# Editing a minibinder against gamma-glutamylcyclotransferase

The target was a gamma-glutamylcyclotransferase from sea stars (Asteroidea), possibly a single domain of the protein. Its binding site was formed by loops, helices and strands that mixed aromatic and charged side chains. All structures and outcomes described here were computed, and none was measured.

Target sequence: MSFLYFAYGSNLLRERIHISNPSAVFVAAAKLNNYRLGFCIKPEWKENLTRWRGGAGTIVKSEGDSVWGVVWKLDSTDLESLDKQEGVHEGVYRRLEHLQVTAATSQSILECISYQFKDPFFVKPSPYYLKVIKMGALQNNLPEEYRRYLDSIEDNGYSGPLPVFDEIMRNVKL

Starting binder sequence: PDELLVAELKKYSIKELEKALKIADKHGMKNSPAFKSIREAILQVLKEKKESGDDSGISGLSDEEVLKMIKDLVYQYDFQMV

Backbone model:
Amino acid sequence: MSFLYFAYGSNLLRERIHISNPSAVFVAAAKLNNYRLGFCIKPEWKENLTRWRGGAGTIVKSEGDSVWGVVWKLDSTDLESLDKQEGVHEGVYRRLEHLQVTAATSQSILECISYQFKDPFFVKPSPYYLKVIKMGALQNNLPEEYRRYLDSIEDNGYSGPLPVFDEIMRNVKL
Amino acid sequence: PDELLVAELKKYSIKELEKALKIADKHGMKNSPAFKSIREAILQVLKEKKESGDDSGISGLSDEEVLKMIKDLVYQYDFQMV
């Protein structure tokens, strides 16, 4: 058995999602209506200690806005691993169930899980995090208007070491 | 180990850092991939503090407060972030 997962952050990029979820199979680029993209930490976190050295991605209900992403198919046995990756039991992200997204090519409604940050304190993302998001958006042919929106997002200017980014980039060089 | 993680952990006393390792073991984190980097950084800071005789830092934390400190480090440092 399998399930559908809607990704809108670093897991847009195949080389990123495959590091921890090697069974992930692309299904579609898709749009989530009435949400907007945001970036955040927990209020008690130190931004410079986070994995990406900046705000993590989230989605926030927002009438009239949209978030573009990728639907991946994963094996049902990977659900607990994905929850663990996103800190569900620790209260970092909550799993959203029965999220409805519209596939770009078929226009079909796909029912997916996704993840939403609990109790967000909004801060800017790092340039590294945005770069991975932008690369995934390009790789999966997300709409040009959405890709220009992504280019408009202000980053926090962090330019130091980032091991997670280096790991991803080692897999991308083709 | 990560320099930023080491710098944060240096704010804690030797006693609190030793308690952190013990509490992590009690909660099944000892060999967890999510805790590996943090454990290595704690061990490095402990070695440095003991060699320099530096017993300064945050102290007097309850077991619950130490567990929260460990979990916060794990969550912000090691989670994939959608």

The 82-residue minibinder met the site mainly through helix 4 and its C-terminal tail, with further contacts near its N-terminus. Each variant was made from the best design so far and compared with it.

## 1. Y77→R

Binder Y77, in helix 4, only grazed target L49, T50, R51 and R53. Arginine was predicted to improve binding greatly and was kept. It packed against target L49 and hydrogen-bonded to that residue's backbone, while its own backbone bonded to target R51. Its long, hydrogen-donating side chain probably suited this loop well enough to offset the like charge of target R53.

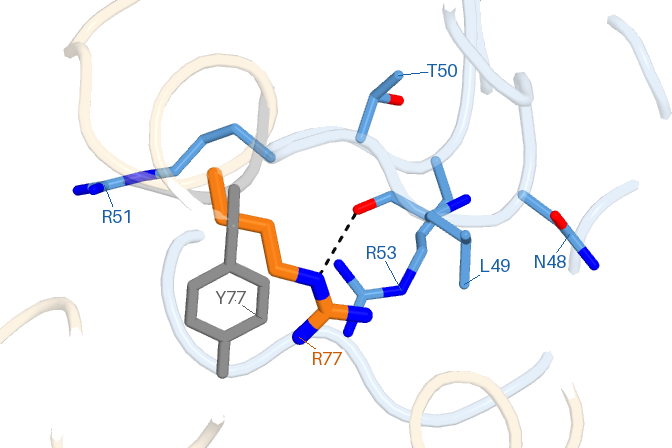
Y77→R beside target L49, R51 and R53, with the old side chain gray, the new one orange and target residues blue. Dashes in these pictures mark polar contacts in a single prediction; the text follows the consensus of the predictions, so the two can differ.

## 2. K68→I

In helix 4, binder K68 formed a salt bridge with target E44. The edit was expected to hurt badly and was discarded. Isoleucine made no lasting target contact, presumably because it lacked both the reach and the charge to engage the carboxylate.

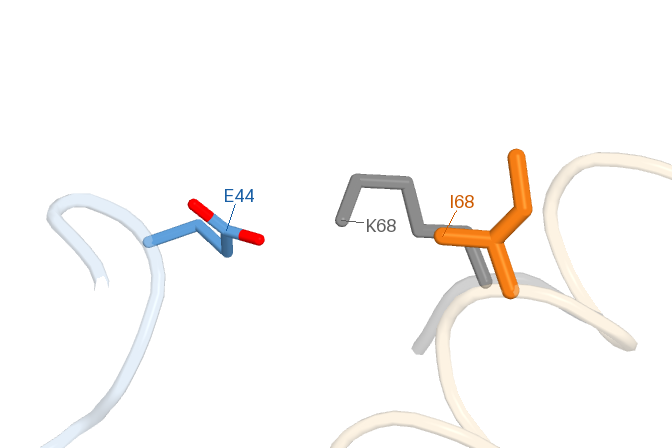
K68→I near target E44.

## 3. D78→E

Binder D78, at the end of helix 4, lightly brushed target R51. Glutamate proved superior by the score and was carried forward. Its backbone hydrogen-bonded to target R51, but that bond needs no particular side chain. Glutamate's greater preference for helices may have steadied the segment.

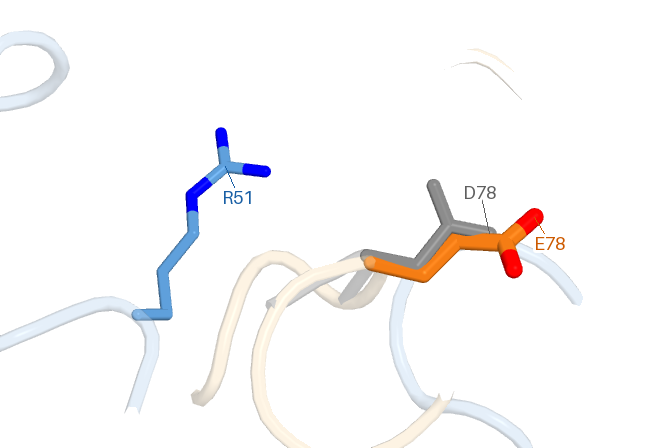
D78→E beside target R51.

## 4. F79→A

Binder F79, in the tail, rested on target Q85, E86, G87, E90 and V92. Alanine was predicted to impair binding severely and was rejected. It only skimmed target R51, Q85 and V92, suggesting that a methyl group could not cover the surface the ring had buried.

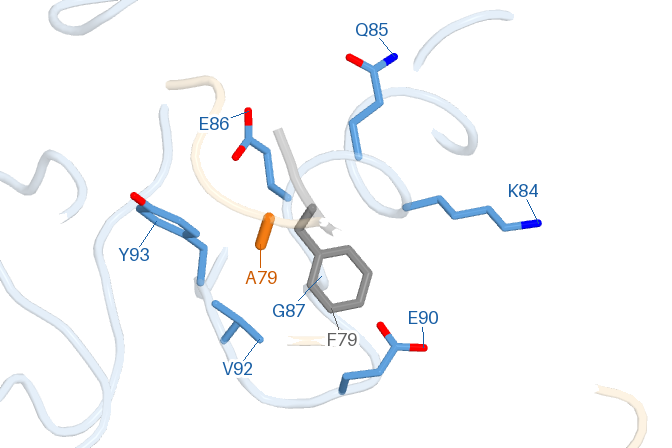
F79→A with target Q85, E86, G87, E90 and V92.

## 5. Y75→Q

Binder Y75, in helix 4, lay against target E90. This variant was inferior by the score and was set aside. Glutamine hydrogen-bonded to target K42 and W45 and packed on W45 and V92, while binder D72 lost its packing on target W45. The new contacts apparently did not make up for the tyrosine.

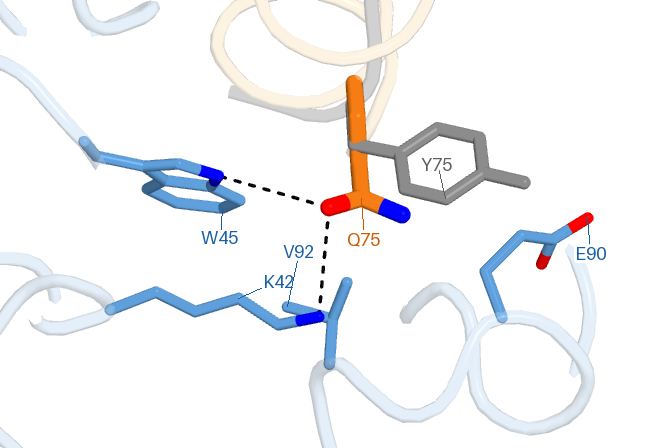
Y75→Q among target K42, W45, E90 and V92.

## 6. F79→H, M81→F and V82→M

These edits all fell in the tail. Binder F79 covered the target patch around G87, M81 nestled among target W45, W52, A56, V92 and Y93, and V82 packed on target Y8, G57, E86 and Y93. The combination was expected to hurt greatly and was dropped. No reliable binding arrangement emerged. Bulkier residues may have crowded the pocket, but no single edit could be blamed.

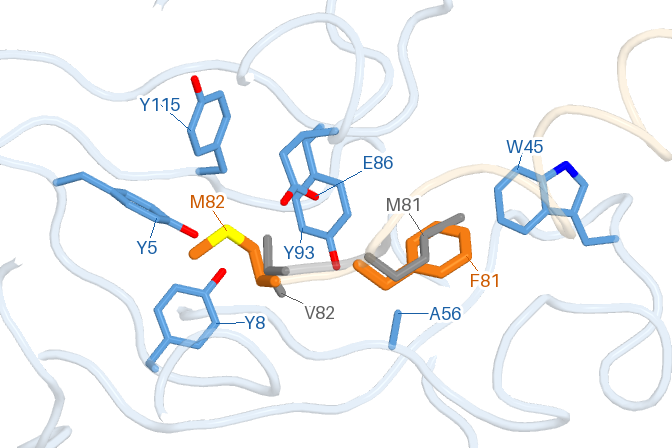
V82→M and M81→F with target Y8, W45, A56, E86 and Y93.

## 7. S32→K, S37→I and Q76→M

Binder S32, in a loop, and S37, in helix 3, had no steady target contacts. Q76, in helix 4, packed on target W45, L49 and T50 and hydrogen-bonded to the K46 backbone. Together the edits were predicted to improve binding, and all were retained. M76 traded that hydrogen bond for packing on target K46, K32 grazed target E90, and I37 made no steady contact. The contacts did not reveal which edit mattered.

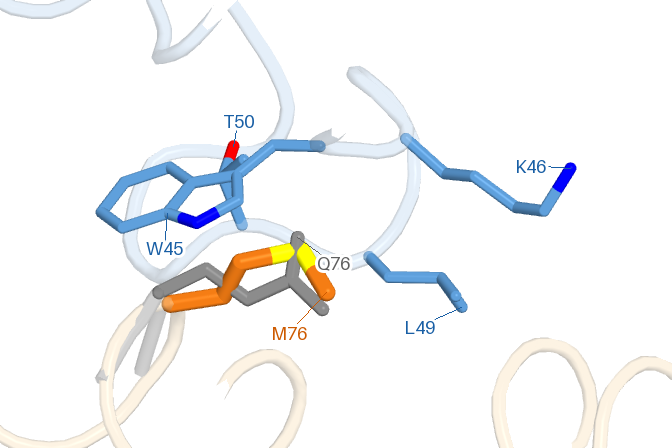
Q76→M against target W45, K46, L49 and T50.

## 8. M76→Q

Binder M76 lay across target W45, K46, L49 and T50. Restoring glutamine left predicted binding about the same, so methionine stayed. Glutamine regained its bond to the target K46 backbone and kept most of the packing. Either side chain seemed to fit, which pointed to S32→K, S37→I or both as the source of the preceding gain.

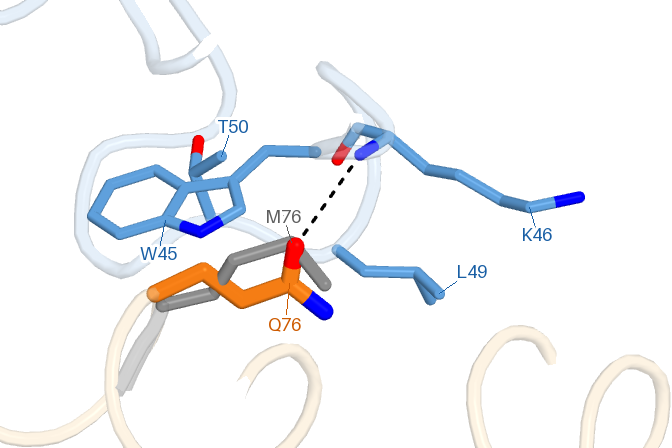
M76→Q against target W45, K46, L49 and T50.

## 9. Y75→Q, R77→Q and M81→Q

Binder Y75 touched target E90, R77 held target L49, and M81 filled the pocket by target W45 and W52. The variant was far inferior by the score and was abandoned. Q75 still touched E90, and Q77 kept the hydrogen bonds but lost the packing on L49. Q81 shifted toward target S10, R16, Q85 and E86. An amide probably suited the aromatic pocket poorly, although the other edits may also have contributed.

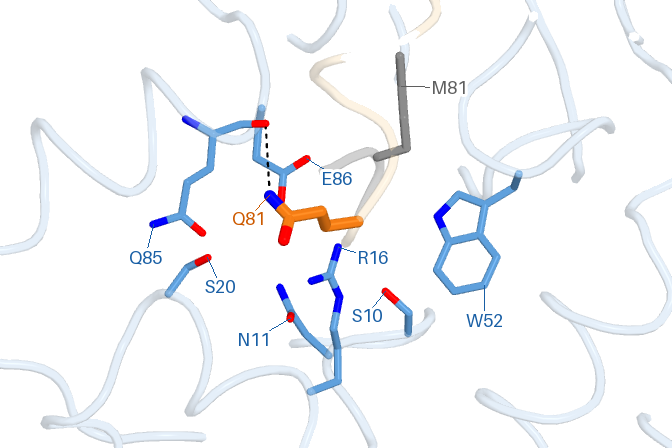
M81→Q with target S10, R16, W52, Q85 and E86.

## 10. F79→A

Binder F79 still covered the target patch around G87, and its backbone now bonded to target R51. In this background, alanine was again expected to hurt severely and was not adopted. Only glancing contacts remained at this position, and binder M81 lost its packing on target W45. The ring may therefore have helped position its neighbours too.

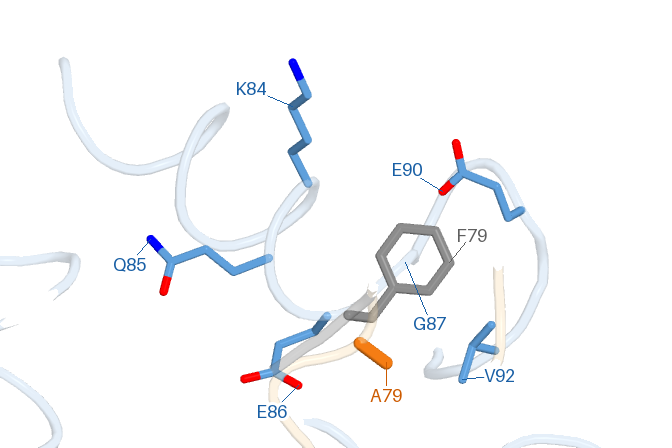
F79→A beside target Q85, E86, G87, E90 and V92.

## 11. Y75→F

Binder Y75 packed on target E90, and this edit removed only its hydroxyl. The change was predicted to impair binding, so tyrosine remained. Phenylalanine still packed on E90, though binder M76 lost contact with target K46. The hydroxyl seemed to matter, but the contacts did not show why.

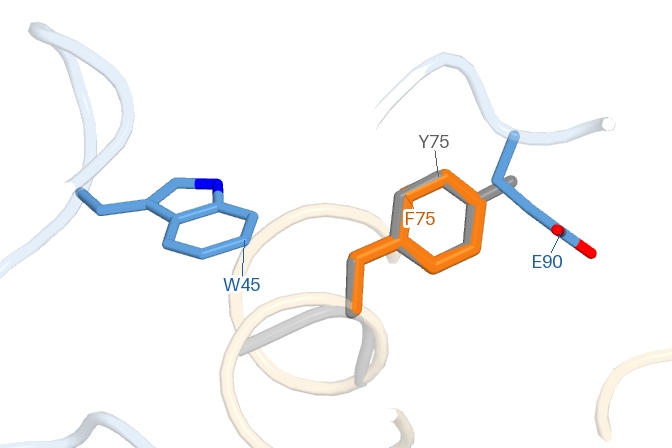
Y75→F near target W45 and E90.

## 12. E8→V

Binder E8, in helix 1, leaned on target K46 and L49. Valine was inferior by the score and was not kept. It touched the same residues, but removed a negative charge beside the target lysine. That loss, or valine's poorer fit in helices, could explain the result.

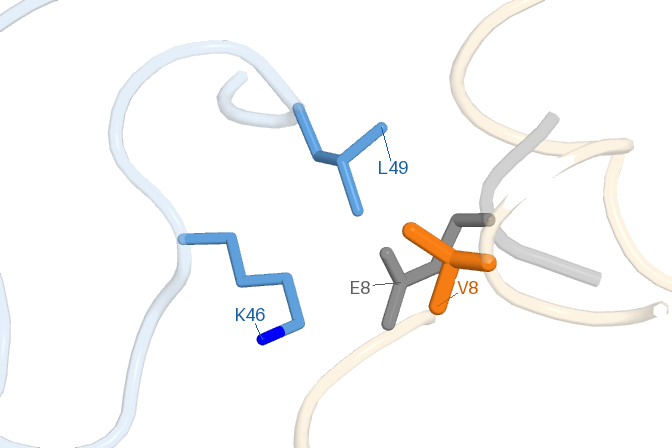
E8→V beside target K46 and L49.

## 13. R77→Y

Binder R77 packed on target L49 and bonded to its backbone. The return to tyrosine was expected to hurt, and arginine was retained. Y77 kept only the bond from its backbone to target R51, supporting the inference that arginine's value lay in engaging L49.

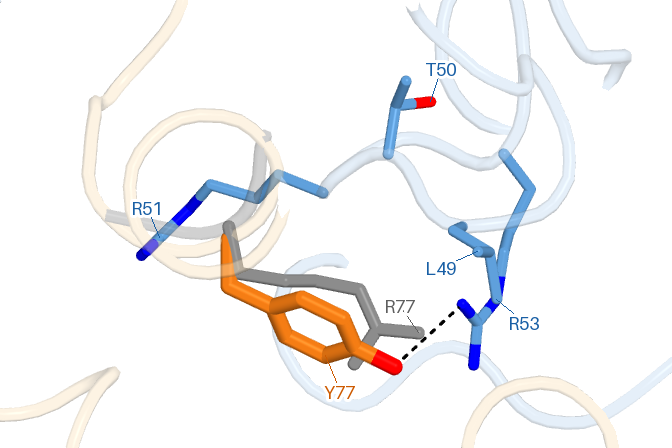
R77→Y with target L49, T50, R51 and R53.

## 14. Y75→S, Q80→G and M81→G

Binder Y75 rested on target E90, Q80 in the tail hydrogen-bonded to target R16, S20 and R51, and M81 occupied the aromatic pocket. This variant was predicted to impair binding and was discarded. S75 made only faint contact, while both glycines formed backbone hydrogen bonds, including to target S10 and E86. The main chain could apparently still dock, but without replacing what the side chains had collectively supplied.

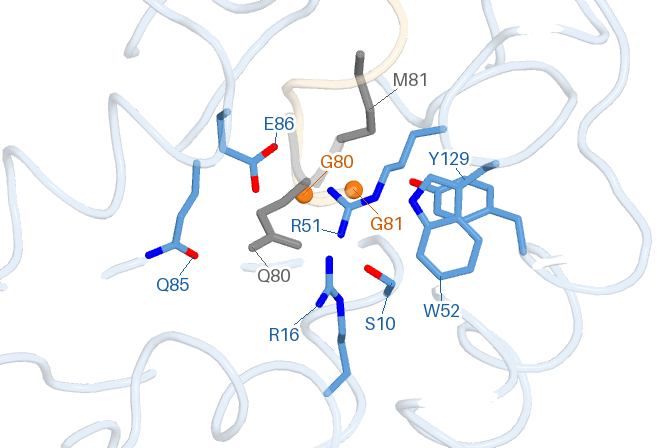
M81→G and Q80→G with target S10, R16, W52, E86 and Y129.

## 15. L4→V, K68→F and Y75→E

Binder L4, in helix 1, packed on target N48 and Y158, K68 paired with target E44, and Y75 touched target E90. The set was inferior by the score and was rejected. V4 packed on target N48 and L49, E75 gained a salt bridge with target K42, and F68 had no stable contact. Losing the E44 pairing plausibly contributed, as in variant 2, but the effects could not be separated.

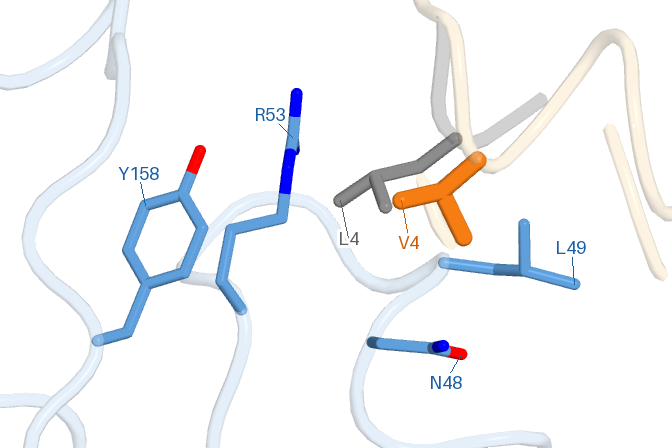
L4→V near target N48, L49, R53 and Y158.

## 16. D2→Q, E8→A and E78→Q

Binder D2, in the N-terminal loop, formed a salt bridge with target R53, E8 packed on target K46 and L49, and E78 brushed target R51. These edits were expected to hurt and were not carried forward. Q2 and A8 barely reached target R53 and L49, respectively, while the Q78 backbone bonded to target R51. Removing acids from around this basic loop probably weakened the electrostatic match.

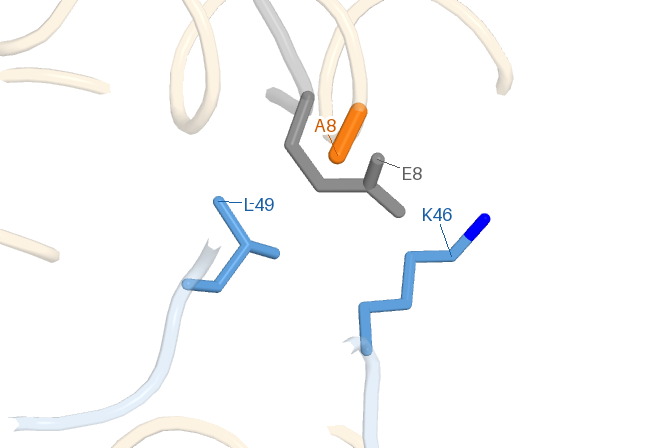
E8→A beside target K46 and L49.

## What the predictions favored

Variant 7 was the best design overall. It carried S32→K, S37→I, Q76→M, Y77→R and D78→E, had a confidently modelled interface, and was predicted to bind far better than the start.

Final binder sequence: PDELLVAELKKYSIKELEKALKIADKHGMKNKPAFKIIREAILQVLKEKKESGDDSGISGLSDEEVLKMIKDLVYMREFQMV

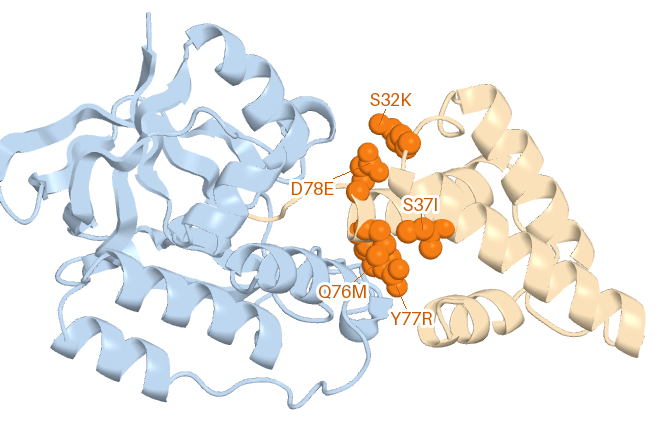
The whole final complex, with the target pale blue, the binder pale orange and the side chains that differ from the start as orange spheres.

The predictions favored a binder anchored by its tail. F79 supplied a large ring over target Q85, E86, G87, E90 and V92. Q80 provided hydrogen bonds, and the nonpolar M81 and V82 sat among target aromatics, although these last three positions were tested only in combinations.

In helix 4, the preferred residues were lysine at 68 for target E44, tyrosine at 75 against target E90, arginine at 77 for target L49, and glutamate rather than aspartate at 78. Position 76 accepted methionine or glutamine. Acids at binder positions 2 and 8 appeared to suit target R53 and K46.

The predictions argued against shrinking F79, replacing Y75 or R77, making position 68 hydrophobic, or stripping the acids that faced the basic loop. Multiple edits that made the tail bulkier, more polar or glycine-rich were also disfavored.